Engineer: The target is phosphoribosylanthranilate isomerase from Flavobacterium: MKLKTEKVLSKTIAVKICGMKEADNILEIASLKPAYLGFIFARNSPRYFEGNMPKLPKSIQKVGVFVAETMETILEMVDKYDLQAVQLHGNESVFFCQELKEQLPTSVSIIKVFAVGTDFDFEILKPFEDCCDYYLLDTKGKFPGGNGTQFDWKILERYSSQKPFFLSGGIGVEDVSAVQKLMESRLPLDAIDCNSKLEFRAGIKNKEQCKQLLEYFN

The starting design is a 65-residue minibinder: MSREERERRRRLRKMARRAAKYLVKWTERFQGFVRAGAPVGTQLLALQYVLQTARELRGILRRLR

Predicted starting complex, target first:
């Protein structure tokens, strides 16, 4: 039996499973108790969510994902679906984020997404520090010279902010060792964000793969 | 003019002043990235935030017209 008081700086990290679409599948994955479930409100997404939200355990935070959406629509979806977080995945400005922050209930978090390539200056993030609760660093894009099947998280060594962040970009079960190595670092890595690598097809999560992933981090 | 319309216009004027403040800040920040020789992708992203903020301000001003 493993001791509860591990002396290592091994922090637990949350798992976010994004792109939930079908009610039965949502309930299946919710039974595994991920910290976050993501729902995409971009109409051109193959994972676009519409319809009724099933009743979920209170331990699960519902995250709405928006791309360049109007403030009015974001506020409407937050109220309609009782969202605990808003993920801004477009080119939303600091002005927009600040205005949204002022209109959201204080209990609703803002996650601002940045696409991070091989050559990225994290100073670009600084103006957002006071208008969002988390960054999401999306490393999915192919790096110059890469084959598109490998992660290169060395760029994260240049992250100097203390703001907690979600790591995203094609993370699946095969990436567990790399994530665990990042957890040994001093990076304020708060969660991993998973989507397509845990699916049978767009919008339909594979429960067994989700369970395997969660068992490493729950 | 109705009370509701006066309140709406007051809100829009406040938003315009804020957007203008962020536009100046982002323009200065963009200039800083250019002067420092930041990666071109970073310079383009900073420029995109300048443009986005300017479009937001323009939209607010059109609603005040």
């Amino acid at each position: 039996m493993k001791l509860k008081t591990e002396k290592v700086l091994s922090k637990t990290i949350a798992v976010k499973i994004c792109g939930m679409k079908e009610a039965d599948n949502i309930l299946e994955i919710a039974s595994l108790k991920p910290a976050y479930l993501g729902f995409i409100f971009a109409r051109n997404s193959p994972r676009y969510f519409e319809g009724n939200m099933p009743k979920l355990p209170k331990s699960i935070q519902k995250v709405g994902v928006f791309v360049a959406e109007t403030m009015e629509t974001i506020l409407e979806m937050v109220d309609k679906y009782d969202l605990q977080a808003v993920q801004l995945h477009g080119n939303e400005s600091v002005f927009f984020c600040q205005e949204l922050k002022e209109q959201l209930p204080t209990s609703v978090s803002i996650i601002k997404v940045f696409a991070v390539g091989t050559d990225f200056d994290f100073e670009i993030l600084k103006p957002f520090e006071d208008c969002c609760d988390y960054y999401l660093l999306d490393t999915k894009g192919k790096f110059p010279g890469g084959n598109g099947t490998q992660f290169d998280w060395k760029i994260l060594e240049r992250y100097s902010s203390q703001k907690p962040f979600f790591l995203s970009g094609g993370i699946g079960v095969e990436d567990v060792s790399a994530v665990q190595k990042l957890m040994e670092s001093r990076l304020p890595l708060d969660a991993i964000d998973c989507n397509s690598k845990l699916e049978f097809r767009a919008g339909i999560k594979n429960k067994e793969q989700c369970k395997q992933l969660l068992e490493y981090f729950n | 003019m109705s009370r509701e319309e006066r309140e709406r216009r007051r809100r829009l004027r406040k938003m315009a002043r804020r957007a203008a403040k962020y536009l100046v800040k982002w323009t200065e920040r963009f200039q800083g990235f250019v002067r420092a020789g930041a990666p071109v992708g970073t310079q383009l992203l900073a420029l995109q935030y300048v443009l986005q903020t300017a479009r937001e301000l323009r939209g607010i001003l059109r609603r005040l017209r």

How does it sit?

Analyst: Every structure and binding effect here is computed, not measured. Two binder helices lie against the target. The binder's M15, R18, A19, Y22, E56 and I60 surround target F95, while its W26, F33, T42 and L45 gather around target I124. Binder P39, in the connecting loop, touches target D119. Each variant is compared with the reference, the best design so far.

Engineer: Is the variant with M to L at position 15 and T to N at position 42 worse at binding than the start?

Analyst: Yes, it is predicted to be far worse. In the reference, M15 rests against target F95, and T42 touches target I124 and hydrogen-bonds to the D121 backbone. The variant has no reliable placement, and neither change can be blamed separately.

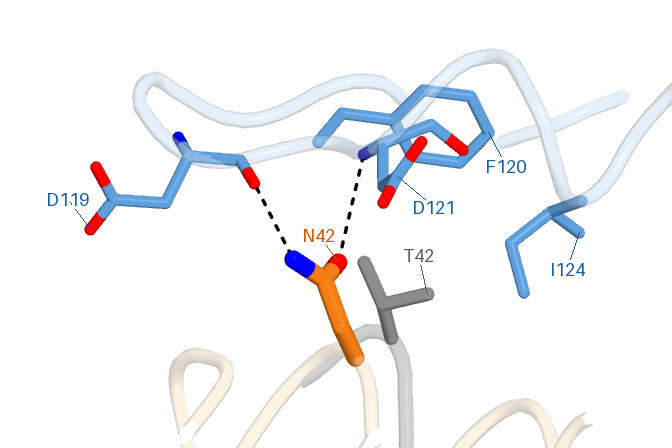
T to N at position 42 near target D119, D121 and I124, with the old side chain gray, the new one orange and target residues blue. Here and below, any dashes link polar atoms that lie close in one sampled model; only those that persist from model to model count as bonds in the text.

Engineer: Does the variant with P to Y at position 39 outperform the reference?

Analyst: No, it is predicted to underperform badly. Tyrosine still touches target D119, binder R18 gains target Q98, and binder T42 loses its hydrogen bond. The loop may accommodate a bulky ring poorly.

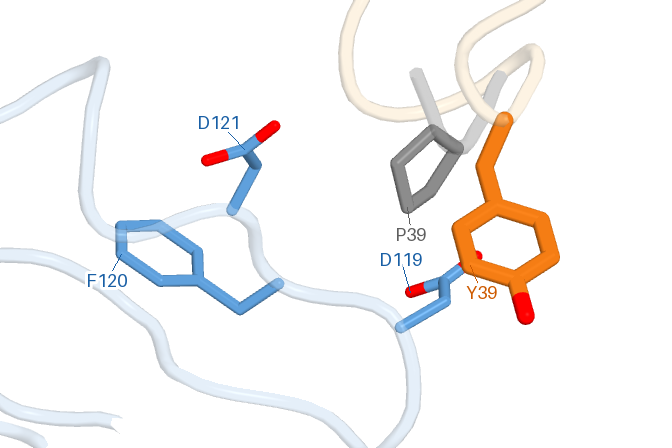
P to Y at position 39, beside target D119, F120 and D121.

Engineer: True or false: Q to E at position 48 strengthens binding.

Analyst: True, predicted binding improves, and this becomes the reference. Both side chains touch target N91 from the second helix, but neighbouring binder Y49 now also reaches target N91, E92 and I124. The benefit may come from that ring settling more closely.

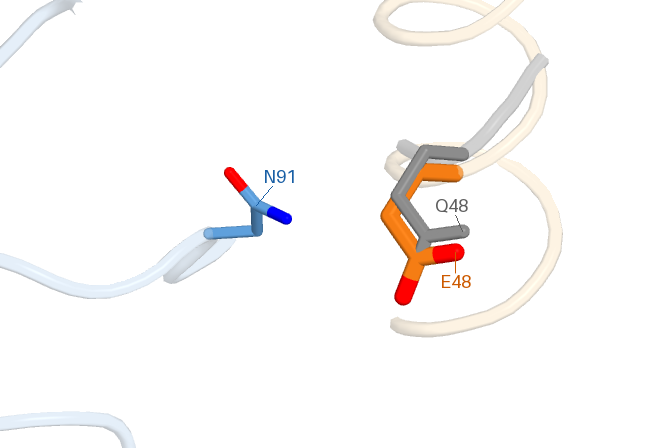
Q to E at position 48, beside target N91.

Engineer: What consequence does Y to D at position 22 have for binding?

Analyst: Modelled binding becomes much weaker. Y22, on the first helix, covers target V94 and F95; with aspartate, no dependable complex emerges. Burying a charge against those hydrophobic residues is probably costly.

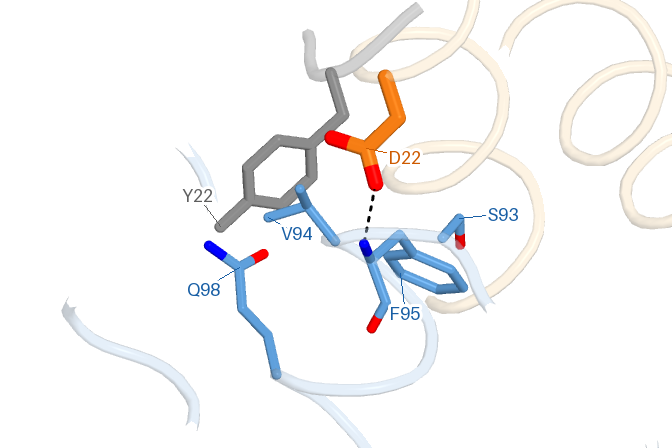
Y to D at position 22, near target V94, F95 and Q98.

Engineer: Should the variant with Y to P at position 22 and R to F at position 29 bind worse than the reference?

Analyst: Yes, far worse, by prediction. P22 keeps target F95 but loses V94, and binder R18 slips off F95. F29 still touches target P127 but lacks arginine's hydrogen bond to the target's E123 backbone. Proline may distort the helix, though the two changes cannot be separated.

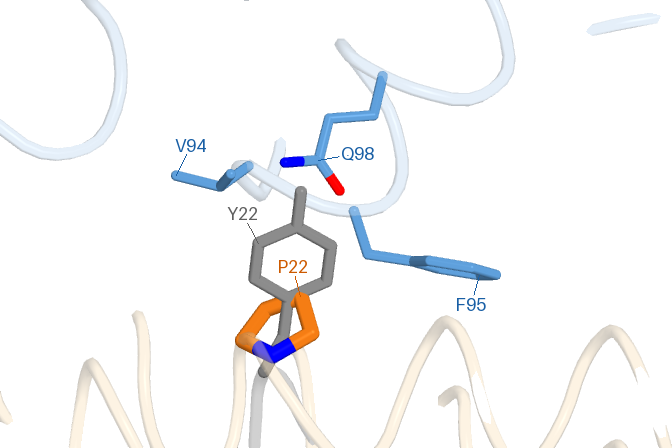
Y to P at position 22, near target V94, F95 and Q98.

Engineer: Is the variant with Y to R at position 22 and L to A at position 45 worse at binding?

Analyst: Yes, it is computed to be much worse, and it docks differently. R22 leaves target V94 and F95 for M71, E99 and a salt bridge with E72. Binder position 45 moves from target I124 to F95. Either change could undermine the original hydrophobic fit.

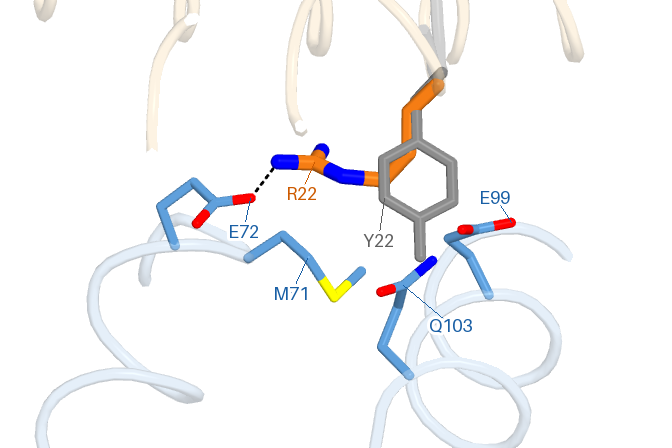
Y to R at position 22, with the old binder laid onto the new pose, near target M71, E72 and E99.

Engineer: Does the variant with W to F at position 26 outperform the reference?

Analyst: No, its predicted binding falls far short. Tryptophan reaches across target V94, I124 and P127, whereas phenylalanine touches only V94 and P127. Binder Q52 gains target S93, but binder F33 loses target I124, P39 loses target D119, and T42 loses its hydrogen bond. The larger ring seems to seat this whole end of the binder.

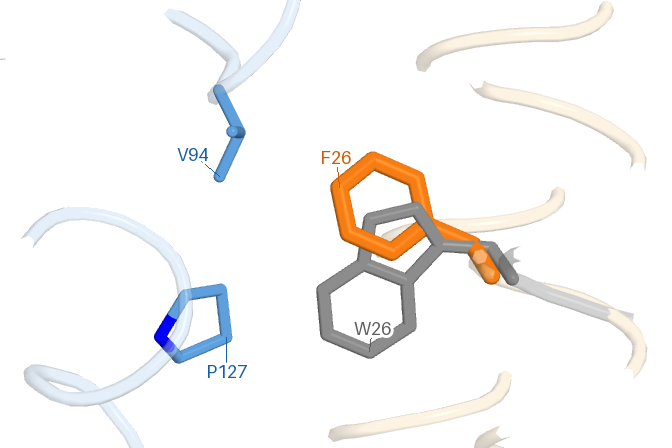
W to F at position 26, with the old binder laid onto the new pose, near target V94 and P127.

Engineer: True or false: P to S at position 39 strengthens binding.

Analyst: False; predicted binding is essentially unchanged, so proline stays. Serine adds a hydrogen bond to target D119, perhaps offsetting the loss of binder T42's hydrogen bond and Y49's contact with target I124. Tyrosine here also costs that T42 bond, so its loss alone is unlikely to explain tyrosine's result.

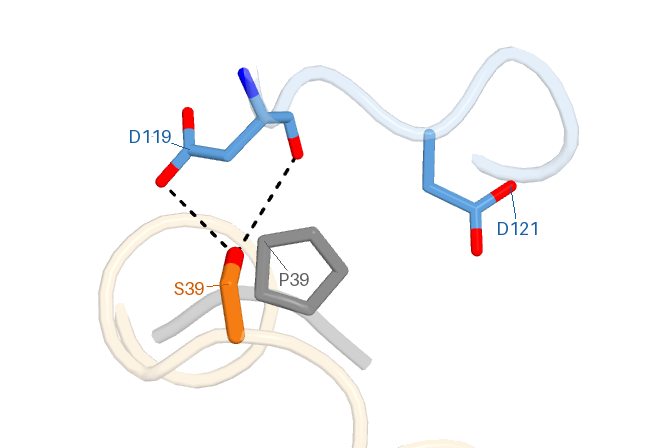
P to S at position 39, beside target D119 and D121.

Engineer: What does E to K at position 56 do to binding?

Analyst: Binding is expected to become far weaker. E56, on the second helix, hydrogen-bonds to target S93 and lies against F95. The lysine variant finds no convincing position, possibly because lysine cannot accept a hydrogen bond from serine.

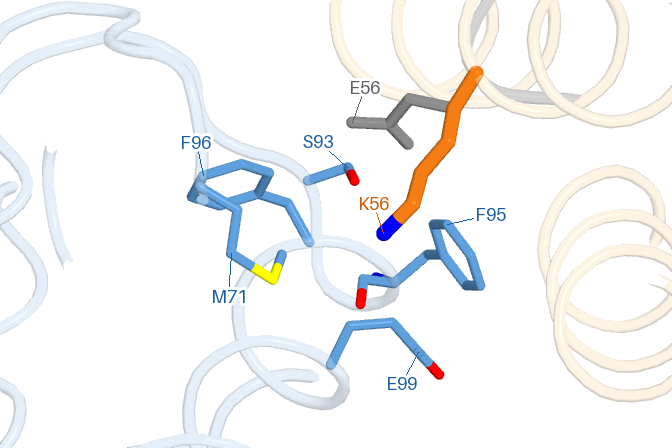
E to K at position 56, with the variant laid onto the earlier pose, near target S93, F95 and F96.

Engineer: Should the variant with Y to V at position 22 bind worse than the reference?

Analyst: No, it is predicted to bind better, and V22 joins E48 in the reference. Valine keeps both target V94 and F95, while binder R18 gains target Q98. A compact hydrophobic side chain apparently fits this patch more comfortably than a large ring.

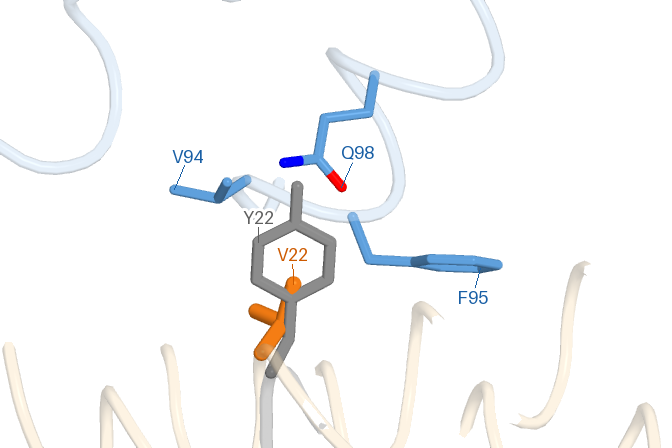
Y to V at position 22, near target V94, F95 and Q98.

Engineer: Is the variant with R to Q at position 63 worse at binding?

Analyst: No, the predictions are comparable, and arginine stays. Near the end of the second helix, neither residue makes lasting contact with the target.

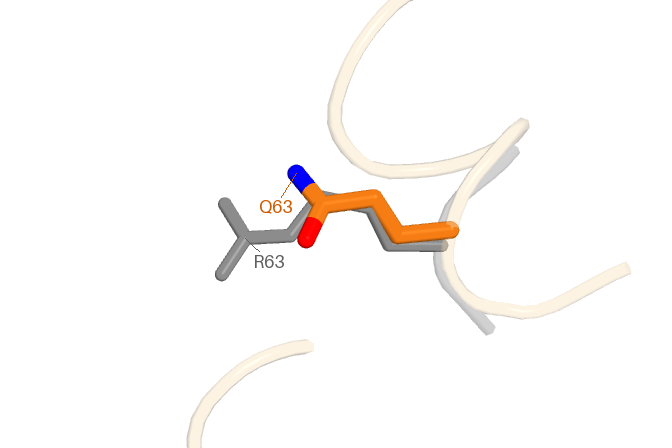
R to Q at position 63, with no target residue close enough to draw.

Engineer: Does the variant with K to E at position 25 and Y to F at position 49 outperform the reference?

Analyst: Yes, it is predicted to bind better, and both changes carry forward. Position 25 has no consistent target contact either way. F49 keeps target N91, E92 and F128, gives up S93, and picks up F114 and I124, the latter a contact that comes and goes with tyrosine. Binder W26 regains target F128, while R29 loses its hydrogen bond to target E123. Removing the hydroxyl may suit these hydrophobic neighbours, but neither change is tested alone.

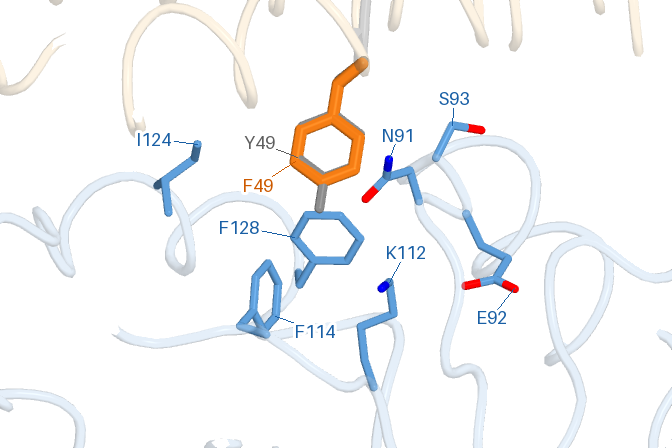
Y to F at position 49, among target N91, E92, F114, I124 and F128.

Engineer: True or false: R to Y at position 18 strengthens binding.

Analyst: False; modelled binding gets much weaker. R18, on the first helix, forms salt bridges with target E99 and E102. Tyrosine keeps target F95 and Q98 but loses both bridges, and binder V22 loses target V94. The positive charge probably matters.

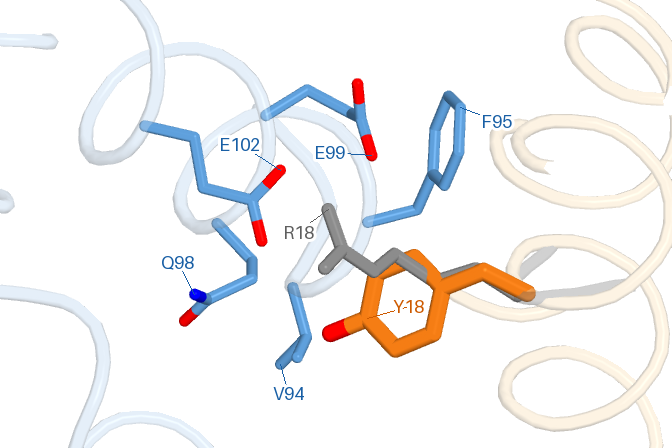
R to Y at position 18, near target F95, Q98, E99 and E102.

Engineer: What consequence does R to W at position 18 have?

Analyst: Predicted binding becomes weaker, so arginine stays. Tryptophan also touches target F95 and Q98, and again the salt bridges and V22's contact with target V94 disappear. A new hydrogen bond to Q98 may explain why the drop is smaller than with tyrosine.

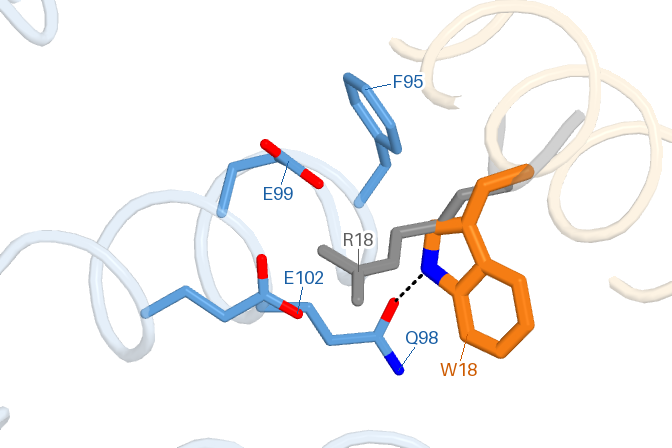
R to W at position 18, near target F95, Q98, E99 and E102.

Engineer: Should the variant with V to R at position 22 bind worse than the reference?

Analyst: Yes, far worse in the prediction, with no trustworthy bound arrangement. Like aspartate, arginine brings a charge to the position facing target V94 and F95, suggesting that neither sign suits this patch.

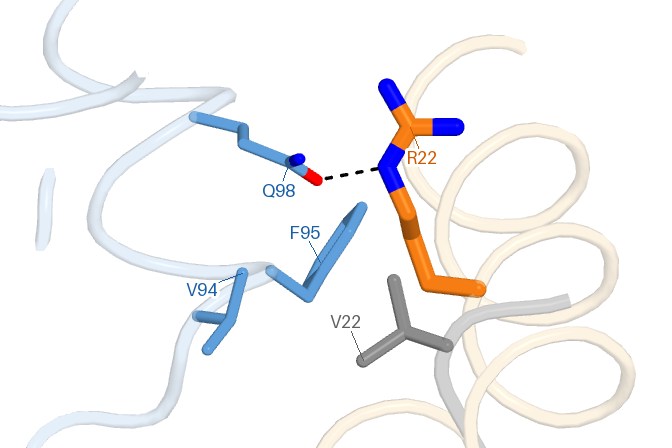
V to R at position 22, near target V94, F95 and Q98.

Engineer: Which design is best overall?

Analyst: The one with Y to V at position 22, K to E at position 25, Q to E at position 48 and Y to F at position 49. It is predicted to bind far better than the start, with a confidently modelled interface: MSREERERRRRLRKMARRAAKVLVEWTERFQGFVRAGAPVGTQLLALEFVLQTARELRGILRRLR

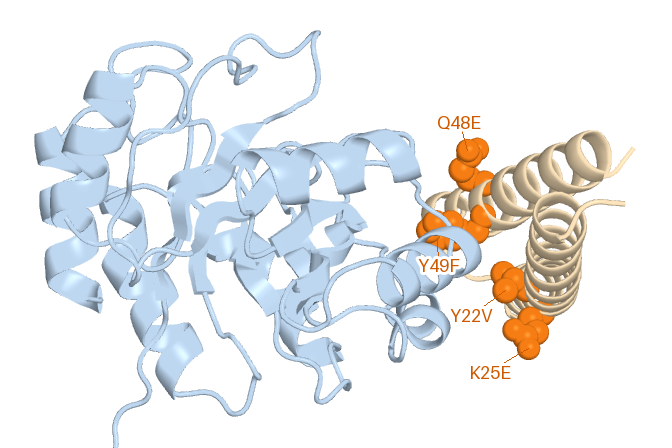
The final complex, with the target pale blue, the binder pale orange and side chains that differ from the start as orange spheres.

Engineer: What does this target want from a binder?

Analyst: The predictions favor covering two hydrophobic patches on the target, V94 with F95, and I124 with F114, P127 and F128. On the binder, that means compact valine at 22, tryptophan at 26 spanning both patches, and an aromatic ring at 49, where phenylalanine is supported only together with E25. Around these, they favor arginine at 18 for target E99 and E102, glutamate at 56 for target S93, and glutamate at 48 beside target N91. Binder M15, R29, T42 and L45 look worth keeping, though each is changed only alongside another position. Serine at 39 and glutamine at 63 are tolerated. The predictions disfavor charge, and probably proline, at 22, a smaller ring at 26, aromatics at 18, tyrosine at 39 and lysine at 56.